The target is a glutaredoxin domain-containing protein: MNFTVYSKDGCPYCDRIKQVLTLAKLQHVVYDLNTDFNRQEFYEEFGNGATFPQVTCNGKKLGGCTDTVHYLREHNFV

The starting antibody Fv, numbered sequentially along each chain: VH: EVQLQESGPSLVKPSQTLSLTCSVTGVSITDNFGNWIRKFPGNKFEYMGYILVEPLTEYNPSLKSRISFTRDTSKNQFYLKLNSVTTEDTATYYCAIGIADIWGAGTTVTVSS VL: DVVMTQSPVSLPVSLGDQASISCRSSQSLLKSNESTYLHWFLQKPGQSPKLLIYKVSERYSGVPDRFSGSGSGTDFTFKISRVEAEDLGVYFCFQDSLESSTFGGGTKLEIK

A model of the two together, with the target as the first chain:
């Protein structure tokens, strides 16, 4: 299971999902806005109107923090 | 077979702390969210929150100032503490795991002088 | 807080009838690029609640296909195509936003 978190500074939900993945000992990488990607790339990937964070698991788009927590609960990863 | 069982006092006096235990068998709590839900007289449910590990908890905002959850993975238990109870905290308390797909039988707690 | 309002409060039926229960949220549950976490539970007398429908319309494992859910935004509906005696009890909708998750007030399904 490989998670990718698209994150920005000053984002409590970004911090929350990073903490969840770390404490659950789930492999993940964090991409930071303006370090690893820009807003245009973000909207091209996730759609206009997308919010932070966005999370993928093995390439599957899960959505934001709430969607990811629900995914983890449904699949008993946590 | 997964089973949950709530335990704790059935009667608590106002201003005291309510402490409840959820004992889980058949699955490890290490990989599951622990949930607490209560049902008031009159059939109204209130979701109280969840715990994964300390400090990863989410509490109902109305309870946040007086509630805390903990767990003990070696005993396969998770816990509820509710401080400064009043008669309005009289309810049947349920624990659940996962997406609240498996619930305990519930334990009735009365807050009364 | 998101207030969930169920109607009717009580729904008397004969066995074999269709049953329909409404759940309305005070705020839209529709979010761009996200699922709607609206669930339906049944609590039978003397039992703990059971999950029947999750994410608006998906039946939980082992739930008969006579149970269904639908809706979007603020308006959600739970239906039983043919009521059986085992279906009697109180039905609750539940919206699970994790920060402020709330139940509806319940609908008692009972025999006329």
């Amino acid at each position: 299971m490989n998670f990718t978190v698209y994150s920005k500074d000053g984002c409590p939900y970004c911090d929350r999902i990073k903490q969840v993945l770390t404490l659950a000992k789930l492999q993940h990488v964090v991409y930071d806005l303006n370090t690893d990607f820009n807003r245009q790339e973000f909207y091209e990937e996730f759609g206009n109107g997308a919010t932070f964070p966005q999370v993928t698991c093995n390439g599957k788009k899960l959505g934001g923090c709430t969607d990811t927590v629900h995914y983890l609960r449904e699949h008993n990863f946590v | 077979e997964v089973q949950l069982q709530e335990s704790g006092p059935s009667l608590v006096k106002p201003s005291q702390t309510l402490s409840l235990t959820c004992s889980v068998t058949g699955v490890s709590i290490t990989d599951n969210f622990g949930n607490w839900i209560r049902k008031f007289p009159g059939n109204k449910f209130e979701y109280m929150g969840y715990i994964l590990v300390e400090p990863l908890t989410e509490y109902n905002p109305s309870l946040k100032s007086r509630i805390s959850f903990t767990r003990d993975t070696s005993k396969n238990q998770f816990y509820l503490k509710l401080n400064s109870v009043t008669t309005e905290d009289t309810a049947t308390y349920y624990c659940a795991i996962g997406i609240a797909d498996i619930w305990g039988a519930g334990t009735t707690v009365t807050v009364s002088s | 807080d998101v207030v969930m309002t169920q109607s009717p409060v009580s729904l008397p039926v004969s066995l074999g009838d269709q049953a329909s229960i409404s759940c309305r949220s005070s705020q839209s549950l529709l979010k761009s690029n996200e699922s709607t976490y609206l669930h339906w539970f049944l609590q039978k007398p003397g039992q703990s609640p059971k999950l029947l429908i999750y994410k608006v319309s998906e039946r939980y494992s082992g739930v008969p296909d006579r149970f269904s859910g639908s809706g979007s935004g603020t308006d959600f509906t739970f239906k039983i195509s043919r009521v059986e005696a085992e279906d009697l009890g109180v039905y609750f909708c539940f919206q699970d936003s994790l920060e402020s998750s709330t139940f509806g007030g319940g609908t008692k399904l009972e025999i006329k």

All structures and outcomes here are computed predictions, untested by experiment.

## Candidate 1

Light L98I reshapes a CDR-L3 leucine lying against target T66, V69 and H70. Under this replacement, the interface is predicted to weaken, so the starting design remains the reference. The complex cannot be placed reliably; perhaps branching nearer the backbone fits poorly against this helix.

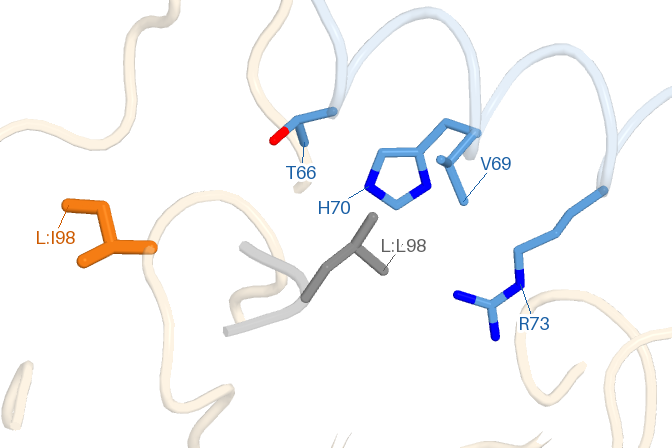
Light L98I overlaid on the reference pose near target T66, V69, H70 and R73, with the old side chain gray, the new one orange and the target blue. Throughout, dashed lines are the polar contacts of just the one model drawn; the text counts only contacts that most of the models share.

## Candidate 2

Heavy G98L and I99T come with light N33L and Y37L. Heavy G98 hydrogen-bonds through its backbone to target R73, and heavy I99 rests on target R73 and E74. Light N33 grazes the target, while light Y37 hydrogen-bonds to target D67 and contacts H70.

Were the binder to take these on, we would expect weaker binding, and the reference stays. No dependable pose emerges, though losing the tyrosine's hydrogen bond is one plausible cost.

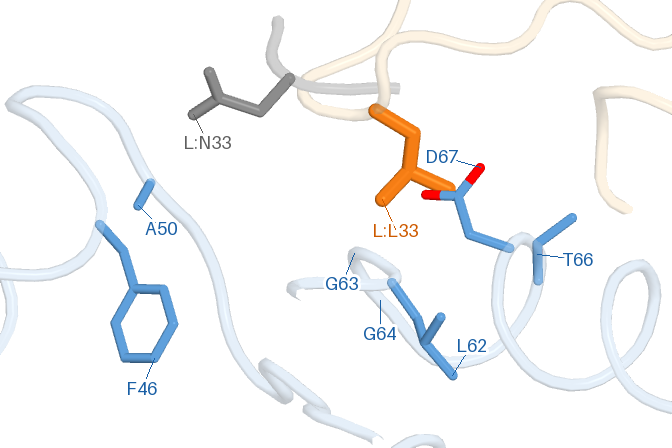
Light N33L overlaid on the reference pose near target A50, G63 and D67.

## Candidate 3

Heavy L56Y replaces a CDR-H2 leucine touching target Q19, V20 and L23. With it included, the binder is predicted to track the reference closely, and it is not kept. The tyrosine hydrogen-bonds to target R16 and lies against R16 and V20, apparently an even trade.

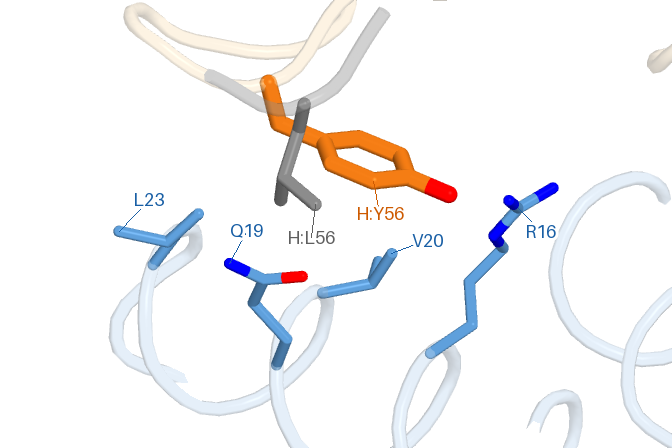
Heavy L56Y beside target R16, Q19, V20 and L23.

## Candidate 4

Heavy D31N, L52F and A100M join light D96E. Heavy D31 skims the target's C-terminal tail, heavy L52 brushes target V20, and heavy A100 has no steady contact. Light D96 contacts target H70 and forms a salt bridge with R73.

The binder bearing these is predicted to stick better and becomes the reference. Heavy N31 hydrogen-bonds to the backbone of target F77, heavy F52 reaches target A24, and heavy M100 grazes target R73. Light E96 keeps the salt bridge but loses a backbone hydrogen bond to target H70. Added packing may explain the gain, but no replacement is isolated.

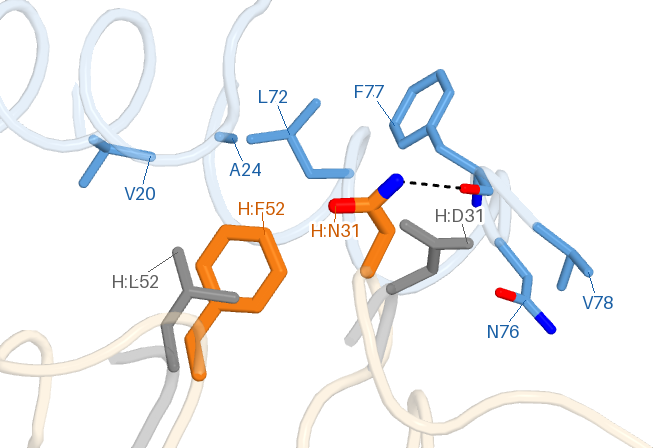
Heavy D31N and L52F near target V20, A24, N76, F77 and V78.

## Candidate 5

Heavy N32T and Y50T accompany light K55V and E96G. Heavy N32 hydrogen-bonds to target N76, and heavy Y50 brushes target R16 and V69. Light K55 and E96 form salt bridges with target E74 and R73, respectively.

Under these replacements, the modelled interface becomes far weaker, and they are dropped. The pose is uncertain, but removing both charged partners is a likely cause.

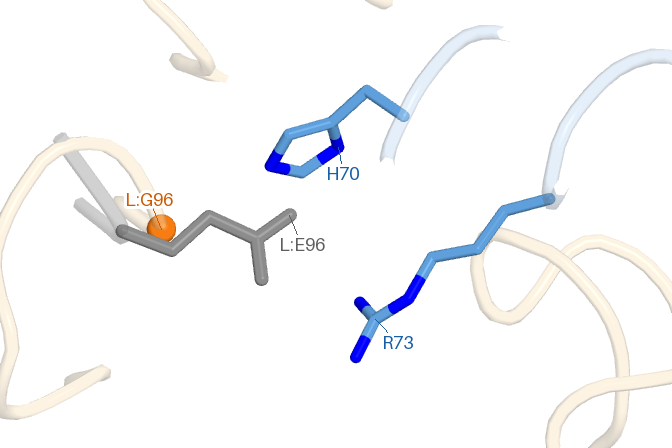
Light E96G with target H70 and R73.

## Candidate 6

Heavy N32R alone replaces the CDR-H1 asparagine that hydrogen-bonds to target N76. Were the binder to take it on, predicted binding would improve greatly, so this becomes the reference.

The arginine lies against target V78, with no salt bridge. Heavy F33 also gains target V78 while leaving L72 and R73, and heavy N31 moves its packing from target F77 to A24. The long side chain seems to reseat the loop against the target's hydrophobic end.

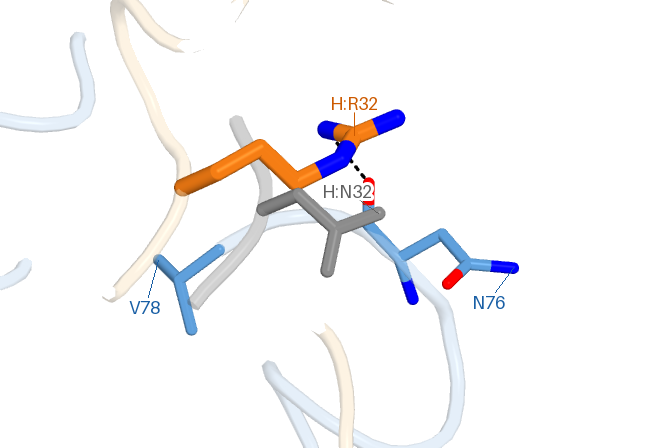
Heavy N32R with target N76 and V78.

## Candidate 7

Heavy Y50Q and F52L come with light N33M and Y37K. Heavy Y50 grazes target R16, and heavy F52 covers target A24 and V78. Light N33 and Y37 hydrogen-bond to the target's G49 backbone and D67, respectively.

As long as these are included, the binder is expected to underperform the reference, which stays. Light K37 gains a salt bridge to target D67, but heavy L52 loses steady contact and light M33 exchanges its hydrogen bond for packing against target A50. Those losses may outweigh the new charge pair.

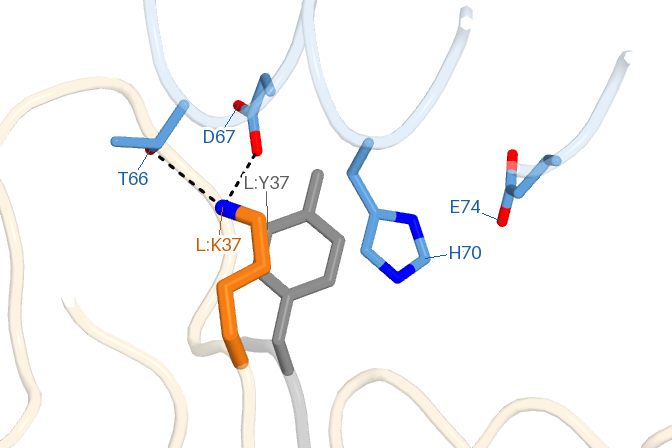
Light Y37K among target T66, D67, H70 and E74.

## Candidate 8

Heavy G34L joins light S32N and E99D. Heavy G34 has no steady contact, while light S32 and E99 just reach target G49 and Y13, respectively.

The binder bearing these is predicted to stick far better and becomes the reference. Light D99 hydrogen-bonds to target Y13, and light N32 brushes target Y13 and T51. Heavy L34 still lacks steady contact, yet heavy F33 regains target R73, heavy F52 adds target V20, and heavy L56 shifts to target R16. The leucine might reposition the heavy loops, though its share cannot be separated.

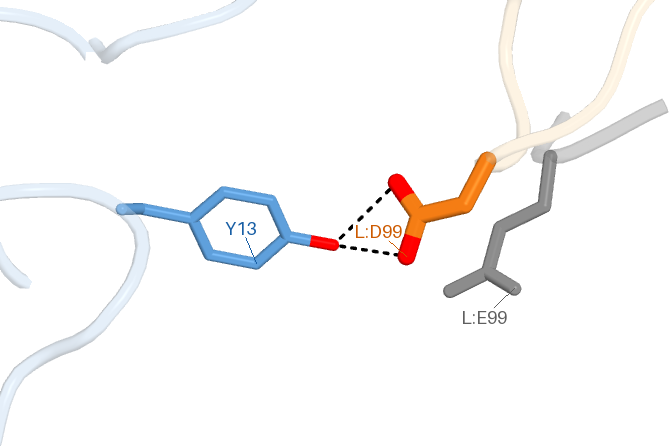
Light E99D beside target Y13.

## Candidate 9

Heavy N31F, L56I and M100L accompany light E96L. Heavy N31 hydrogen-bonds to the target's A24 backbone, heavy L56 rests on target R16, and heavy M100 grazes target R73, the salt-bridge partner of light E96.

Under these replacements, the computed interface becomes far weaker, and none is kept. Heavy F31 and light L96 still touch the target but cannot make those polar bonds, and heavy R32, F33 and F52 all leave target V78. Either loss could matter.

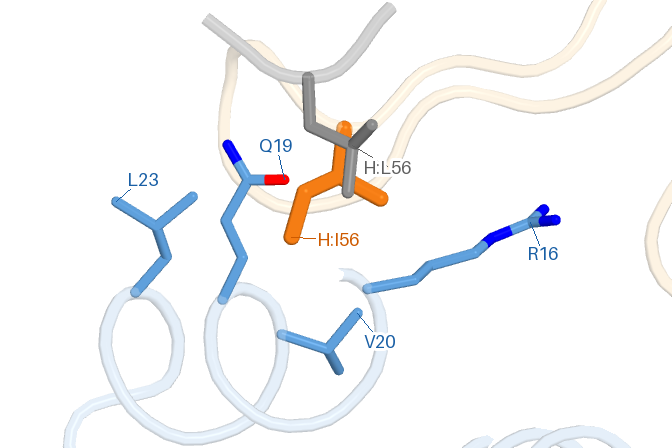
Heavy L56I near target R16, Q19, V20 and L23.

## Candidate 10

Heavy E58F and G98Y come with light N32V and Y37K. Heavy E58 pairs with target R16, and the heavy G98 backbone bonds to target R73. Light N32 skims target Y13 and T51, while light Y37 meets target T66, D67 and H70.

Were the binder to adopt these, we would expect a large loss of binding, so the reference stands. Heavy Y98 keeps the backbone bond and light K37 pairs with target D67, but heavy F58 finds no steady partner. Losing the salt bridge to target R16 probably contributes.

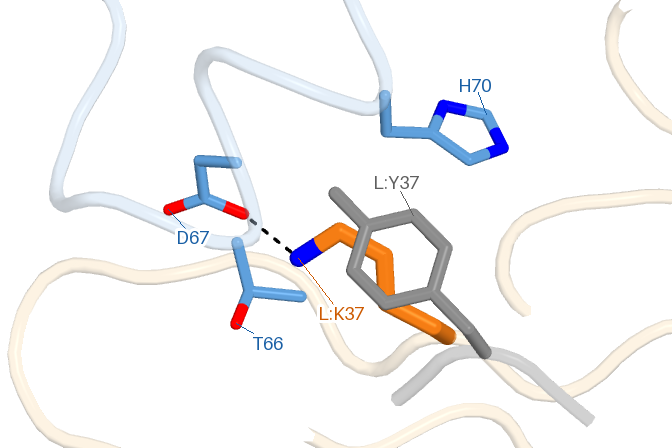
Light Y37K with target T66, D67 and H70.

## Candidate 11

Heavy P55G joins light N32S, E34D and S35G. Heavy P55 sits on target L23. In CDR-L1, light N32 is peripheral, light E34 hydrogen-bonds to the target backbone from G64 through D67, and the light S35 backbone bonds to target D67.

With these included, the binder is predicted to fall far below the reference, which is retained. Light D34 loses the bond to target C65, heavy G55 scarcely reaches target L23, and heavy R32 leaves target V78. Shorter reach and more flexible loops may both hurt.

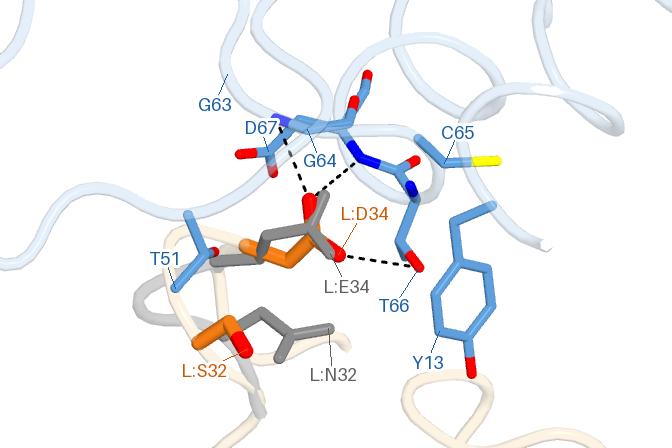
Light E34D and N32S near target Y13, T51 and G63 through D67.

## Candidate 12

Heavy E54F replaces a CDR-H2 glutamate that grazes target L23. The binder bearing it is predicted to stick about as well as the reference, which stays. Phenylalanine makes the same glancing contact, suggesting that this position contributes little.

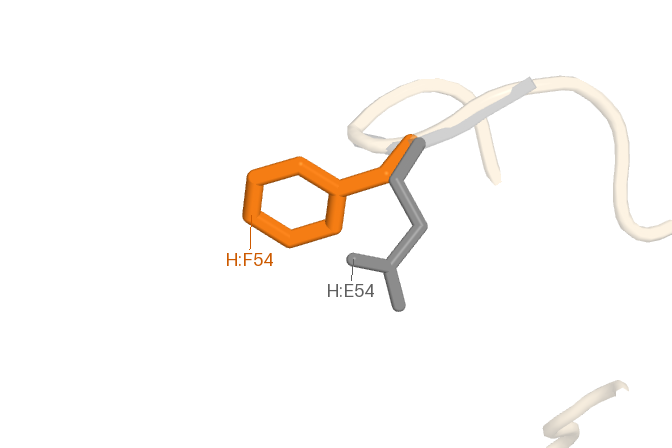
Heavy E54F, with no target residue near enough to draw.

## Candidate 13

Heavy F33L and L56F accompany light Y37L and E96I. Heavy F33 covers target V69, R73 and V78, and heavy L56 touches target R16. Light Y37 and E96 bond to target D67 and R73, respectively.

Under these replacements, the predicted interface becomes far weaker, and they are discarded. Without a trustworthy pose, we can only suspect the lost polar bonds and the missing ring at heavy 33.

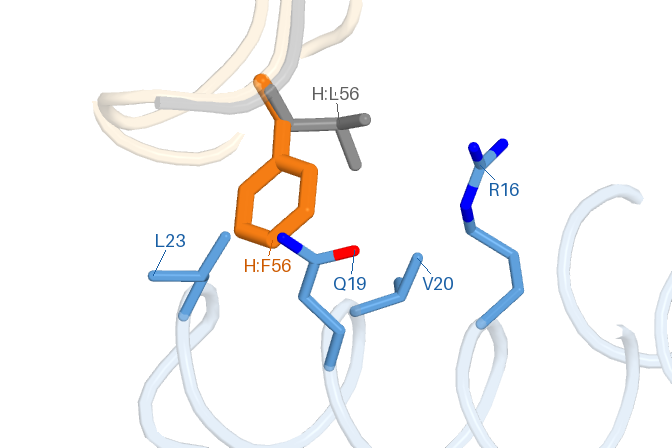
Heavy L56F overlaid on the reference pose near target R16, Q19, V20 and L23.

## Candidate 14

Heavy R32Y and L56F come with light S35T. The old residues contact target V78, R16 and D67, respectively.

Were the binder to take these on, modelled binding would drop sharply, so the reference holds. Heavy F56 and light T35 keep those contacts, but heavy Y32 settles on target N76, heavy F33 leaves target V78, and heavy N31 returns to target F77. This looks like a reversal of the CDR-H1 shift that arginine brings.

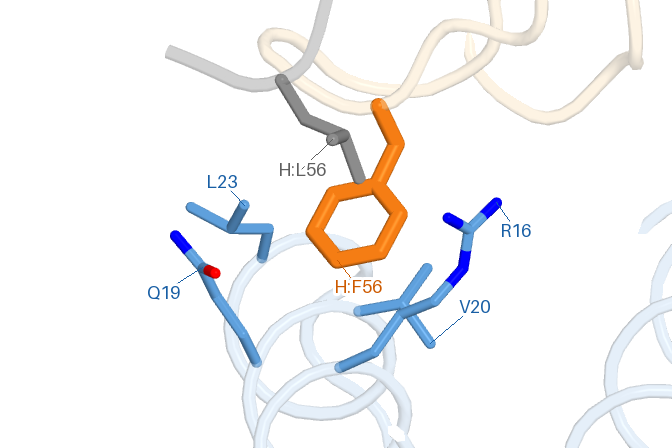
Heavy L56F beside target R16, Q19, V20 and L23.

## Candidate 15

Heavy R32Y and F33L join light Y37H and D99E. Both old heavy residues touch target V78, while light Y37 and D99 hydrogen-bond to target D67 and Y13, respectively.

As long as these are included, the binder is expected to trail far behind the reference, and none is kept. No reliable pose is available to explain why.

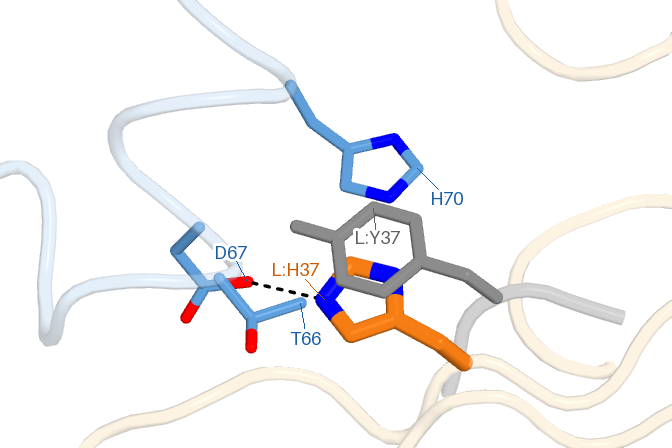
Light Y37H near target T66, D67 and H70.

## The resulting design

The best design is candidate 8, predicted to bind far better than the start, with a confidently modelled interface. It carries heavy D31N, N32R, G34L, L52F and A100M, and light S32N, D96E and E99D.

Its sequence: VH: EVQLQESGPSLVKPSQTLSLTCSVTGVSITNRFLNWIRKFPGNKFEYMGYIFVEPLTEYNPSLKSRISFTRDTSKNQFYLKLNSVTTEDTATYYCAIGIMDIWGAGTTVTVSS VL: DVVMTQSPVSLPVSLGDQASISCRSSQSLLKNNESTYLHWFLQKPGQSPKLLIYKVSERYSGVPDRFSGSGSGTDFTFKISRVEAEDLGVYFCFQESLDSSTFGGGTKLEIK

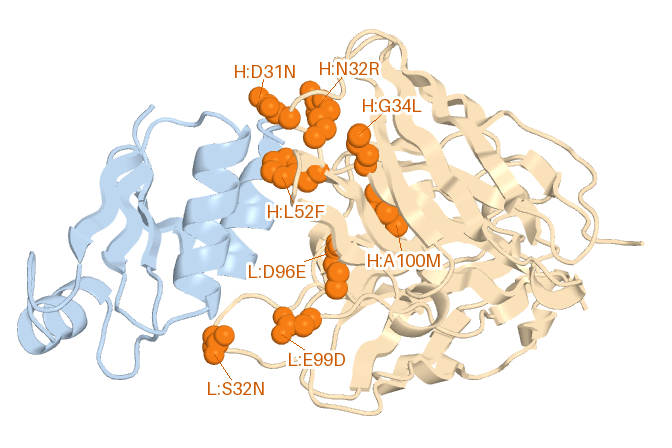
The final complex, with the target pale blue, the binder pale orange and side chains that differ from the start as orange spheres.

The predictions favor a heavy chain seated against target A24 and V78. Arginine at heavy 32 has the clearest support, accompanied by asparagine at heavy 31 for backbone hydrogen bonding and phenylalanines at heavy 33 and 52 for packing.

Elsewhere they favor polar partners, although this evidence comes from grouped replacements. Acids at light 96 and heavy 58 meet target R73 and R16, and light K55 meets target E74. Light Y37 bonds to target D67, light D99 to target Y13, and light E34 to the target backbone at G64 through D67.

Heavy 54 tolerates phenylalanine and heavy 56 tyrosine, without predicted gain. The predictions disfavor isoleucine at light 98, and combinations that remove the salt bridges, replace light Y37, shrink the contacting phenylalanines or draw CDR-H1 away from target V78.